A helical aspartate, flanked by isoleucine, valine and alanine side chains, is the most distinctive residue of this site on the ASCH domain-containing protein from Rhodococcus. A proline-bearing loop lies to one side, and another helix presents a glutamate and a leucine. The binder is a 64-residue miniprotein of two helices. All structures and outcomes described here are computational predictions, and none has been tested in the laboratory.

Target sequence: MTVAERIRPVGTRFERTLLARPGAIPDTTTRVTWLQGGRLYCDLRRPATLPMVTASALAEMEIDDLVALASQDGFAGRLLDRGDHVEWERAVSFHPLGPTPDAGTLATLDADTLVEHGVFEEYTEHWRITDVSPDIEEYLLEDVETGATAVLVRVGEYFAFGRSRDRAIGSEPLVEQILGAATVSDARALLDCEIAVGRIEDDRWTITASTLPFRAGGKLQPVFGHEIHTRDTAFDGRPVTRRWRSIDSTPRSDT

Starting binder sequence: MSEEELDALRREAGEAYAEFLEELRKEYKSVSDEEEKKRLARSIVRRLEDFKAYWAGILAEAER

A model of the two together, with the target as the first chain:
């Protein structure tokens, strides 16, 4: 008797090639990247219908810009092993959390593809393996000033970063919250959550895509030390540095 | 279809989405009753998702 294969990816970059749900047109066009470290991951999803948003800061965005950006998705956290399936903990979540865990089974479809089947929701996703590396860094972070959560994952020369809002948002759909916001300033704050991916060349950490389009082409540029510092863009567009502490929830120091 | 033609179609999809959203937002702003606004906002969420799915089908076909 062979033991059933249990798949928990490590040090792997994925791009989604299919999302299928019963009764829906399959989605092959949304640009989805999942970067999996040892325990931590980031997932960035940008639909093909995403309108051009040219604002240089959140303070410049209008309601239509904010709703357009809300068509994106992204999340980051721990990949949890549940025995016969995994769960994507959403420590950082661009949209409000849904009522059920984000859980799926993973199996090999072929040499370059994993298939995911939903556990609590009926869906299938295909994940193309684009890169594998044993060279992993990952940090679960808390902003020392605001308490916001962040996840930083590096696998080889790829990185991904997710940071939460400074304040929690409601449980209603994000677009509903944007439309119902009392002021445009309140609506803008609802989009102050970044999921980003990028590449590292000569210790330059260039963001290649972000839920905040003005971040693309810029640098994350973490500085590692007692605190971790990252470059960010303030609400008004000024360059700023965020200061993070690494949360003492990491695995044993020998790994 | 060439990669240039696909990129043009993707831009068309984004422009169409933005135009559709503008129409929905005008509808939303025309309603003063708060409970009706909440129902309309939920409807707008679904209509935007349906619009995305429609264009995803068009783009998937063009990419074949």
């Amino acid at each position: 008797m062979t033991v059933a294969e249990r798949i928990r990816p490590v040090g792997t970059r994925f791009e989604r090639t299919l999302l299928a749900r019963p009764g829906a047109i399959p989605d092959t066009t949304t640009r989805v990247t999942w970067l999996q470290g040892g325990r931590l991951y980031c997932d960035l999803r940008r639909p093909a219908t995403l309108p051009m948003v040219t604002a240089s800061a959140l303070a410049e965005m209008e309601i239509d810009d904010l709703v357009a950006l809300a068509s994106q998705d992204g999340f980051a956290g721990r990949l949890l092993d549940r025995g016969d399936h995994v769960e994507w903990e959403r420590a950082v979540s661009f949209h409000p959390l849904g009522p059920t865990p984000d859980a799926g089974t993973l199996a090999t479809l072929d040499a370059d593809t994993l298939v995911e089947h939903g556990v609590f929701e009926e869906y299938t996703e295909h994940w193309r393996i684009t890169d594998v590396s044993p060279d992993i860094e990952e940090y679960l972070l808390e902003d020392v000033e605001t308490g916001a959560t962040a996840v930083l994952v590096r696998v080889g020369e790829y990185f991904a970063f997710g940071r939460s809002r400074d304040r929690a948002i409601g449980s209603e759909p994000l677009v509903e919250q944007i439309l119902g916001a009392a002021t445009v300033s309140d609506a803008r704050a609802l989009l102050d959550c970044e999921i980003a991916v990028g590449r590292i060349e000569d210790d330059r950490w260039t963001i290649t895509a972000s839920t905040l389009p003005f971040r693309a082409g810029g640098k994350l540029q973490p500085v590692f030390g007692h605190e971790i510092h990252t470059r960010d863009t303030a609400f008004d567009g000024r360059p700023v540095t965020r200061r993070w502490r690494s949360i003492d929830s990491t695995p044993r120091s020998d790994t | 279809m060439s990669e240039e033609e696909l990129d043009a179609l993707r831009r068309e999809a984004g422009e169409a989405y933005a135009e559709f959203l503008e129409e929905l937002r005008k509808e939303y702003k025309s309603v003063s009753d708060e409970e009706e606004k909440k129902r309309l906002a939920r409807s707008i969420v679904r209509r935007l998702e349906d619009f995305k799915a429609y264009w995803a089908g068009i783009l998937a076909e063009a990419e074949r």

Each variant is made from the best binder so far, called the parent sequence, and compared with it. Substitutions are always in the binder, and target residues are labelled as such.

## A13->S and G57->W

A13, on the first helix, rests against target T49, while G57, on the second, grazes target I25. Together, A13->S and G57->W are predicted to be very harmful. The binder can no longer be placed reliably. Either the added hydroxyl or the bulky indole could be responsible.

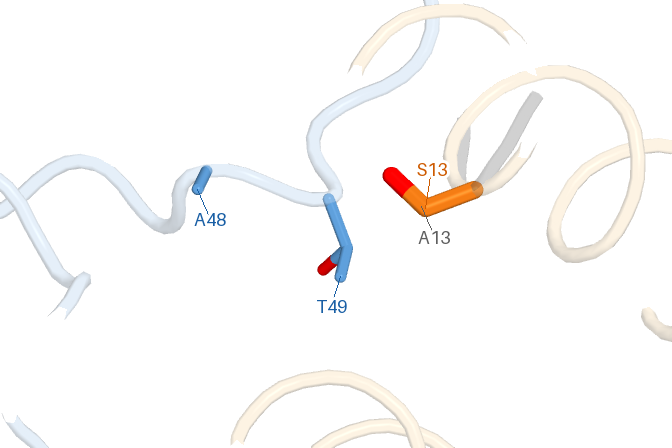
A13->S beside target A48 and T49, with the old side chain in gray, the new one in orange and target residues in blue. These views use one predicted model apiece and draw its polar contacts as dashes; the text follows the consensus of the predictions, so the two can differ.

## R25->V

R25->V replaces a first-helix arginine that lies against target I63 and forms a salt bridge with target D64. By the model, this variant is far less likely to bind. No dependable binding geometry emerges, perhaps because the short, branched valine cannot reach the surface that arginine covers.

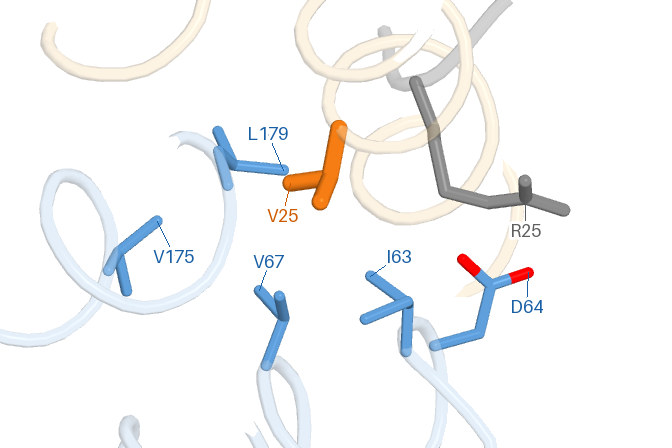
R25->V, with the variant laid onto the parent's pose, near target I63, D64, V67, V175 and L179.

## Y17->W

Y17->W enlarges a first-helix ring that leans on target P51. The substitution is predicted to diminish binding sharply. The binder's placement becomes uncertain, suggesting that the space beside this loop does not accommodate an indole.

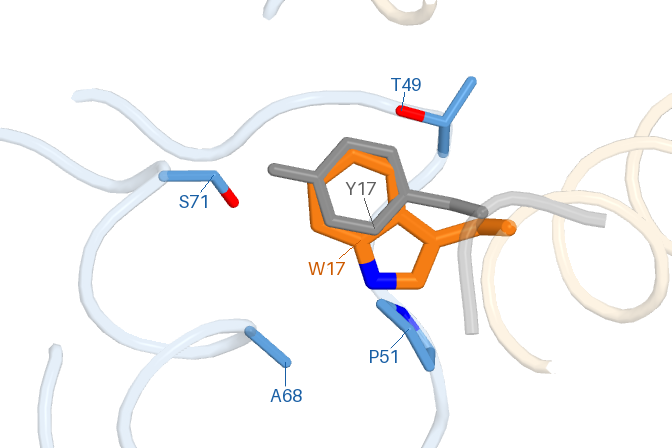
Y17->W among target T49, P51, A68 and S71.

## E22->R

E22->R reverses the charge of a first-helix residue in glancing contact with target D64. The result is far superior by the score and becomes the parent sequence. Arginine also only brushes that aspartate, while binder L21 gains contact with target A68 and binder R25 loses its packing against target D64. Relief of repulsion between two carboxylates is a plausible explanation.

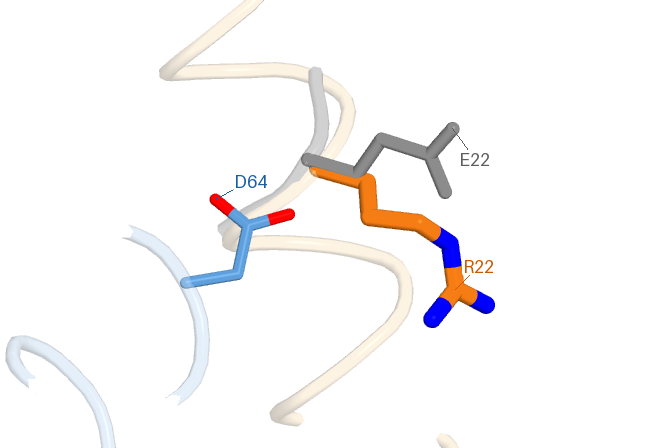
E22->R next to target D64.

## L21->I

L21->I reshapes a first-helix side chain seated on target D64, V67 and A68. This is expected to help, and it is carried forward. Isoleucine keeps the same partners, but binder R25, L48 and K52 now pack against target L179, V175 and S71, respectively, and K52 leaves target P47. Branching nearer the backbone may let both helices settle differently.

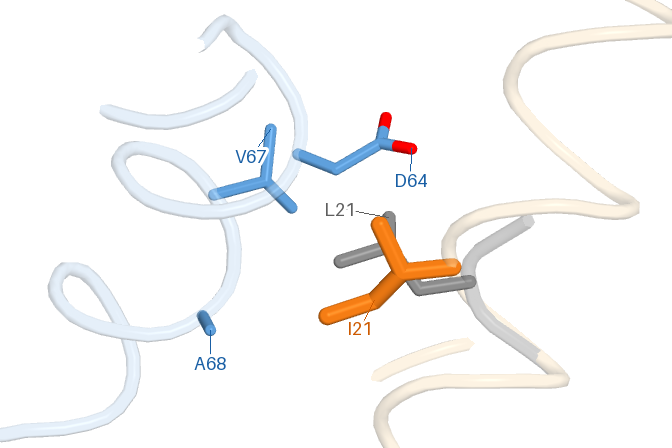
L21->I against target D64, V67 and A68.

## E63->A

Near the binder's C terminus, E63->A removes a glutamate that skims target T28 and T29. The change is predicted to be harmless but offers no gain, so the parent sequence stands. Alanine makes no persistent contact, consistent with a peripheral position.

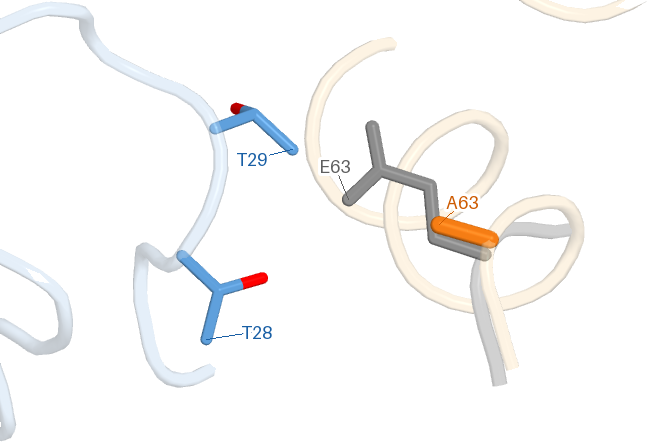
E63->A near target T28 and T29.

## R22->Y

R22->Y puts a neutral ring in place of the arginine at the edge of target D64. By the model, binding is about equally likely, and arginine stays. Tyrosine touches the aspartate just as lightly, and binder L59 picks up target A48. The earlier gain at position 22 therefore probably owes more to losing glutamate than to adding positive charge.

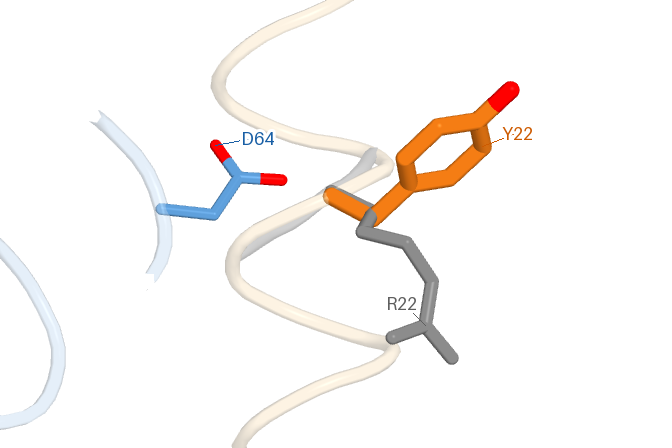
R22->Y next to target D64.

## R25->M

R25->M exchanges the arginine that now contacts target I63 and L179 and pairs with target D64. The variant is level with the parent sequence by the score and is not retained. Methionine lies across target I63, D64, V67 and L179, while binder V45 loses target P173 and binder K52 loses its hydrogen bond to target S71. A long nonpolar chain apparently compensates for the salt bridge in a way that valine cannot.

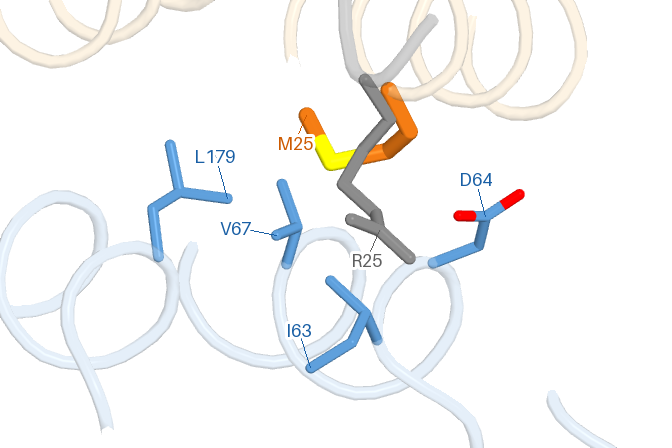
R25->M among target I63, D64, V67 and L179.

## K52->E

On the second helix, K52 touches target S71 and donates a hydrogen bond to its backbone. K52->E is expected neither to help nor to hurt, and lysine is kept. Glutamate only grazes target T49 and S71, while binder L59 gains target A48. The hydrogen bond thus appears dispensable.

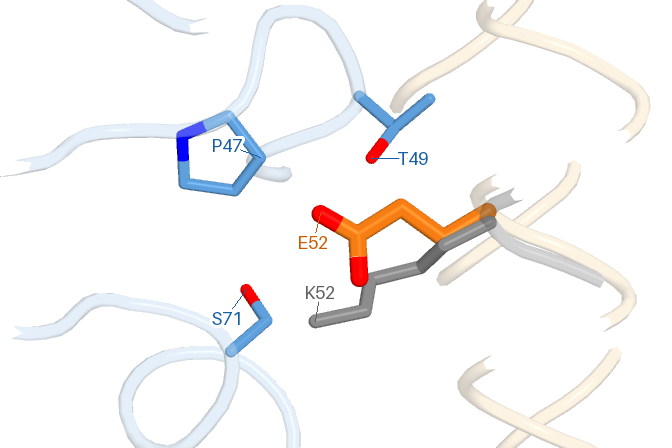
K52->E near target P47, T49 and S71.

## Y28->L and A53->I

Y28->L replaces a first-helix tyrosine that rests on target L179 and hydrogen-bonds to its backbone, and A53->I enlarges a second-helix residue that scarcely reaches target I25. Predicted binding is essentially unchanged, and neither is adopted. L28 keeps the packing without the hydrogen bond, and I53 has no stable partner. Binder A41 and L59 gain target L179 and A48, respectively, which may offset the lost bond.

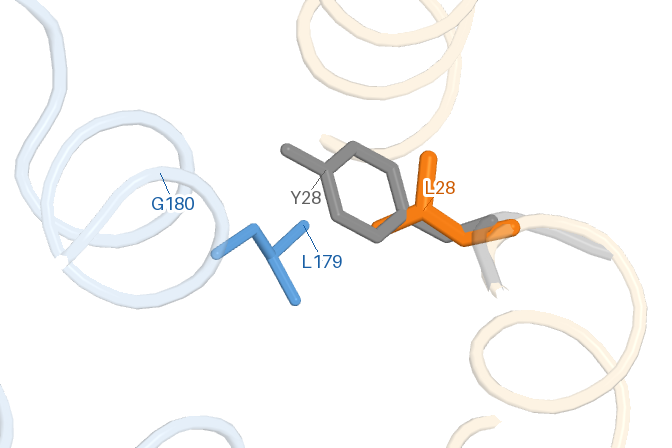
Y28->L beside target L179 and G180.

## Y17->A and E63->N

Y17->A removes a ring that now meets target T49, P51 and S71, while E63->N alters the marginal contact with target T28 and T29. The pair is predicted to be harmless, without displacing the parent sequence. A17 still touches target T49 and P51, N63 has no lasting contact, and binder K52 shifts its packing from target S71 to P47. Position 17 seems to tolerate shrinking much better than enlargement.

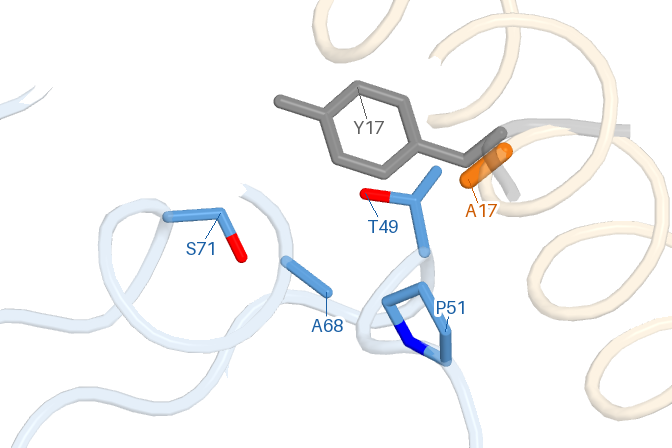
Y17->A among target T49, P51, A68 and S71.

## A18->M and W55->L

A18->M lengthens a first-helix residue lying on target P51, and W55->L trims a second-helix residue lying on target T49. The combination is predicted to boost binding, and both substitutions enter the parent sequence. M18 spans target P51 and D64, and L55 retains target T49. Binder L59 gains target A48, binder K52 moves its packing from target S71 to P47, and binder A13 loses target T49. Methionine may fill spare room while leucine lets the loop sit closer, but their contributions cannot be separated.

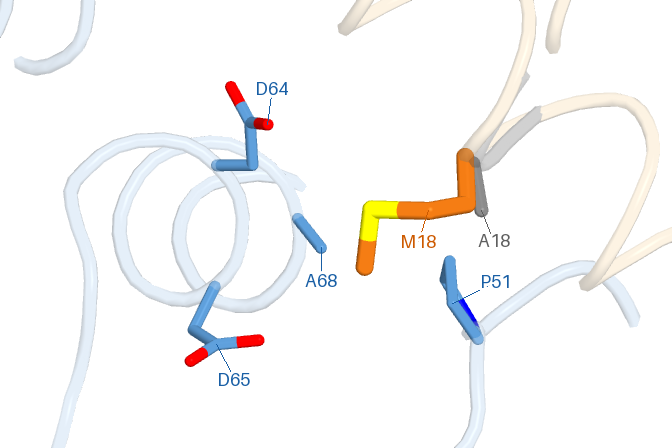
A18->M near target P51, D64, D65 and A68.

## A41->R

A41->R introduces a positive charge where the second helix meets target E176. The variant is neither superior nor inferior by the score, so alanine remains. Arginine reaches target E176, L179 and G180, but binder R42 loses its salt bridge to that glutamate and binder V45 loses target P173. The gains and losses seem to cancel.

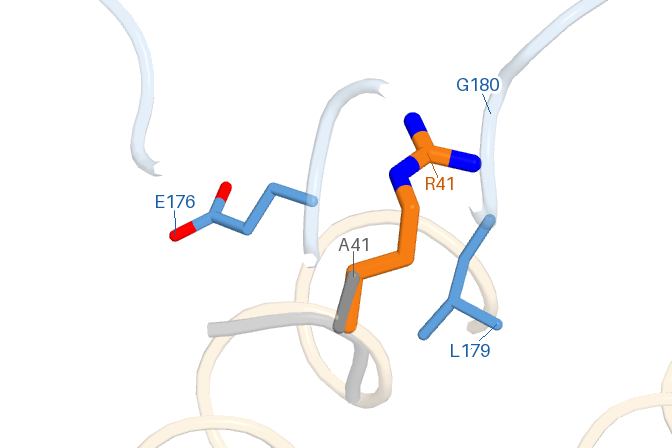
A41->R against target E176, L179 and G180.

## L40->A

L40->A shortens a second-helix residue with no consistent target contact. It is expected to make little difference and is left out. Alanine likewise stays clear of the target, which probably explains the indifference.

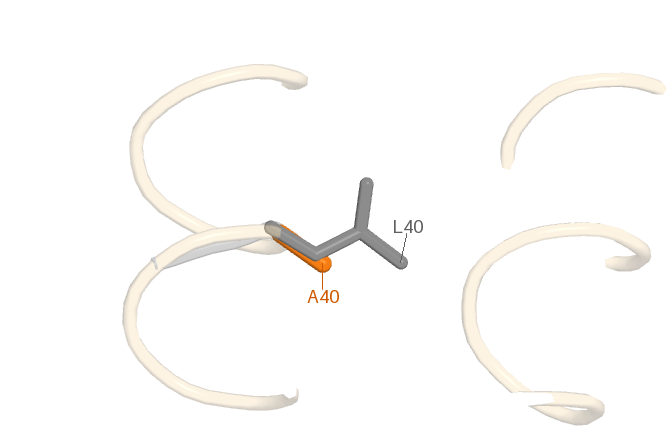
L40->A, with no target residue close enough to be drawn.

## V45->E and K52->D

V45->E replaces a valine nestled against target P173 and V175, and K52->D replaces the lysine that contacts target P47 and bonds to the backbone of target S71. The pair is expected to hurt and is set aside. E45 keeps only target V175, whereas D52 packs against target P47 and A48 and hydrogen-bonds to target A48 and T49. Among other shifts, binder Y17 gains a hydrogen bond to target S71, and binder Y28 loses its bond to target L179. The cost of burying a carboxylate on a nonpolar patch near target E176 may outweigh the new bonds, although neither substitution is tested alone.

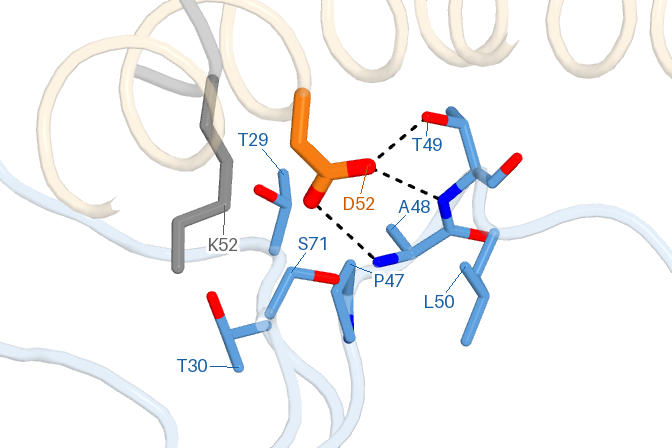
K52->D near target T29, P47, A48, T49, L50 and S71.

## Y17->K

Y17->K puts a flexible, charged chain in place of the ring on target P51 and S71. This variant is far inferior by the score, and tyrosine is retained. The binder adopts a different pose, in which lysine has no steady partner. Since alanine is tolerated here, the charge is a likelier cause than the missing ring.

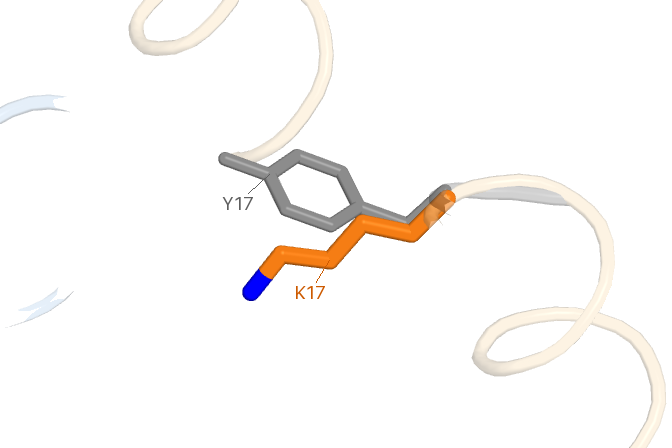
Y17->K, with the parent binder laid onto the new pose and no target residue close enough to be drawn.

## V45->I

V45->I adds one carbon to the side chain on target P173 and V175. It is predicted to be harmless, with no advantage, and valine stays. Isoleucine keeps both partners and reaches target E176, while binder Y28 and K52 lose their hydrogen bonds to the target backbone. The patch seems to accept a slightly larger nonpolar group.

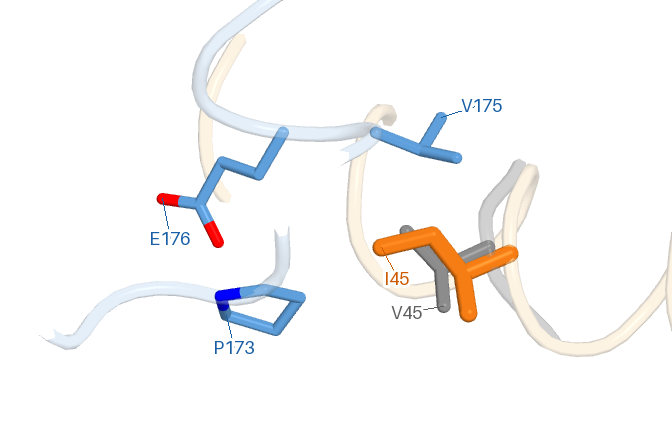
V45->I against target P173, V175 and E176.

## The resulting design and the target's preferences

The best design carries A18->M, L21->I, E22->R and W55->L. By the model, it is far more likely to bind than the starting sequence, and its interface is predicted with confidence.

Final binder sequence: MSEEELDALRREAGEAYMEFIRELRKEYKSVSDEEEKKRLARSIVRRLEDFKAYLAGILAEAER

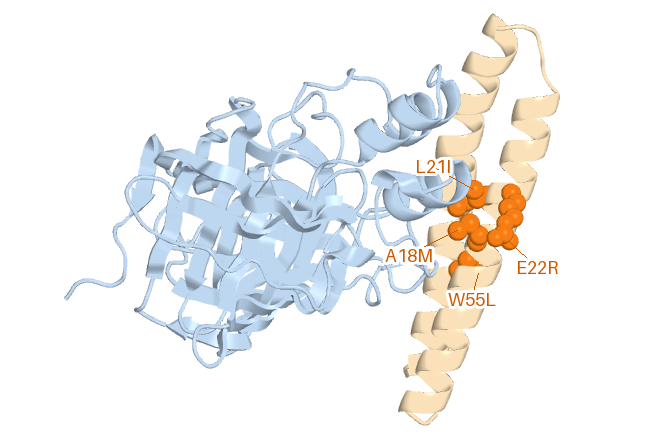
The whole final complex, with the target in pale blue, the binder in pale orange and the side chains that differ from the start as orange spheres.

The predictions favor a largely nonpolar binder face with charged residues at its margins. On the first helix, they favor isoleucine at 21 against target D64, V67 and A68, and a long side chain at 25, either arginine or methionine, reaching target I63 and L179. Position 22, near target D64, fares best without an acid. Along the target loop bearing T49 and P51, methionine at 18 and leucine at 55 are favored as a pair, with tyrosine or alanine accepted at 17. Binder Y28, I44 and V45 cover target P173, V175 and L179, and conservative nonpolar changes at 28 and 45 are tolerated. Individual hydrogen bonds and salt bridges appear replaceable.

The predictions disfavor glutamate at 22, valine at 25, and tryptophan or lysine at 17. They also weigh against combining serine at 13 with tryptophan at 57, or placing acids at both 45 and 52.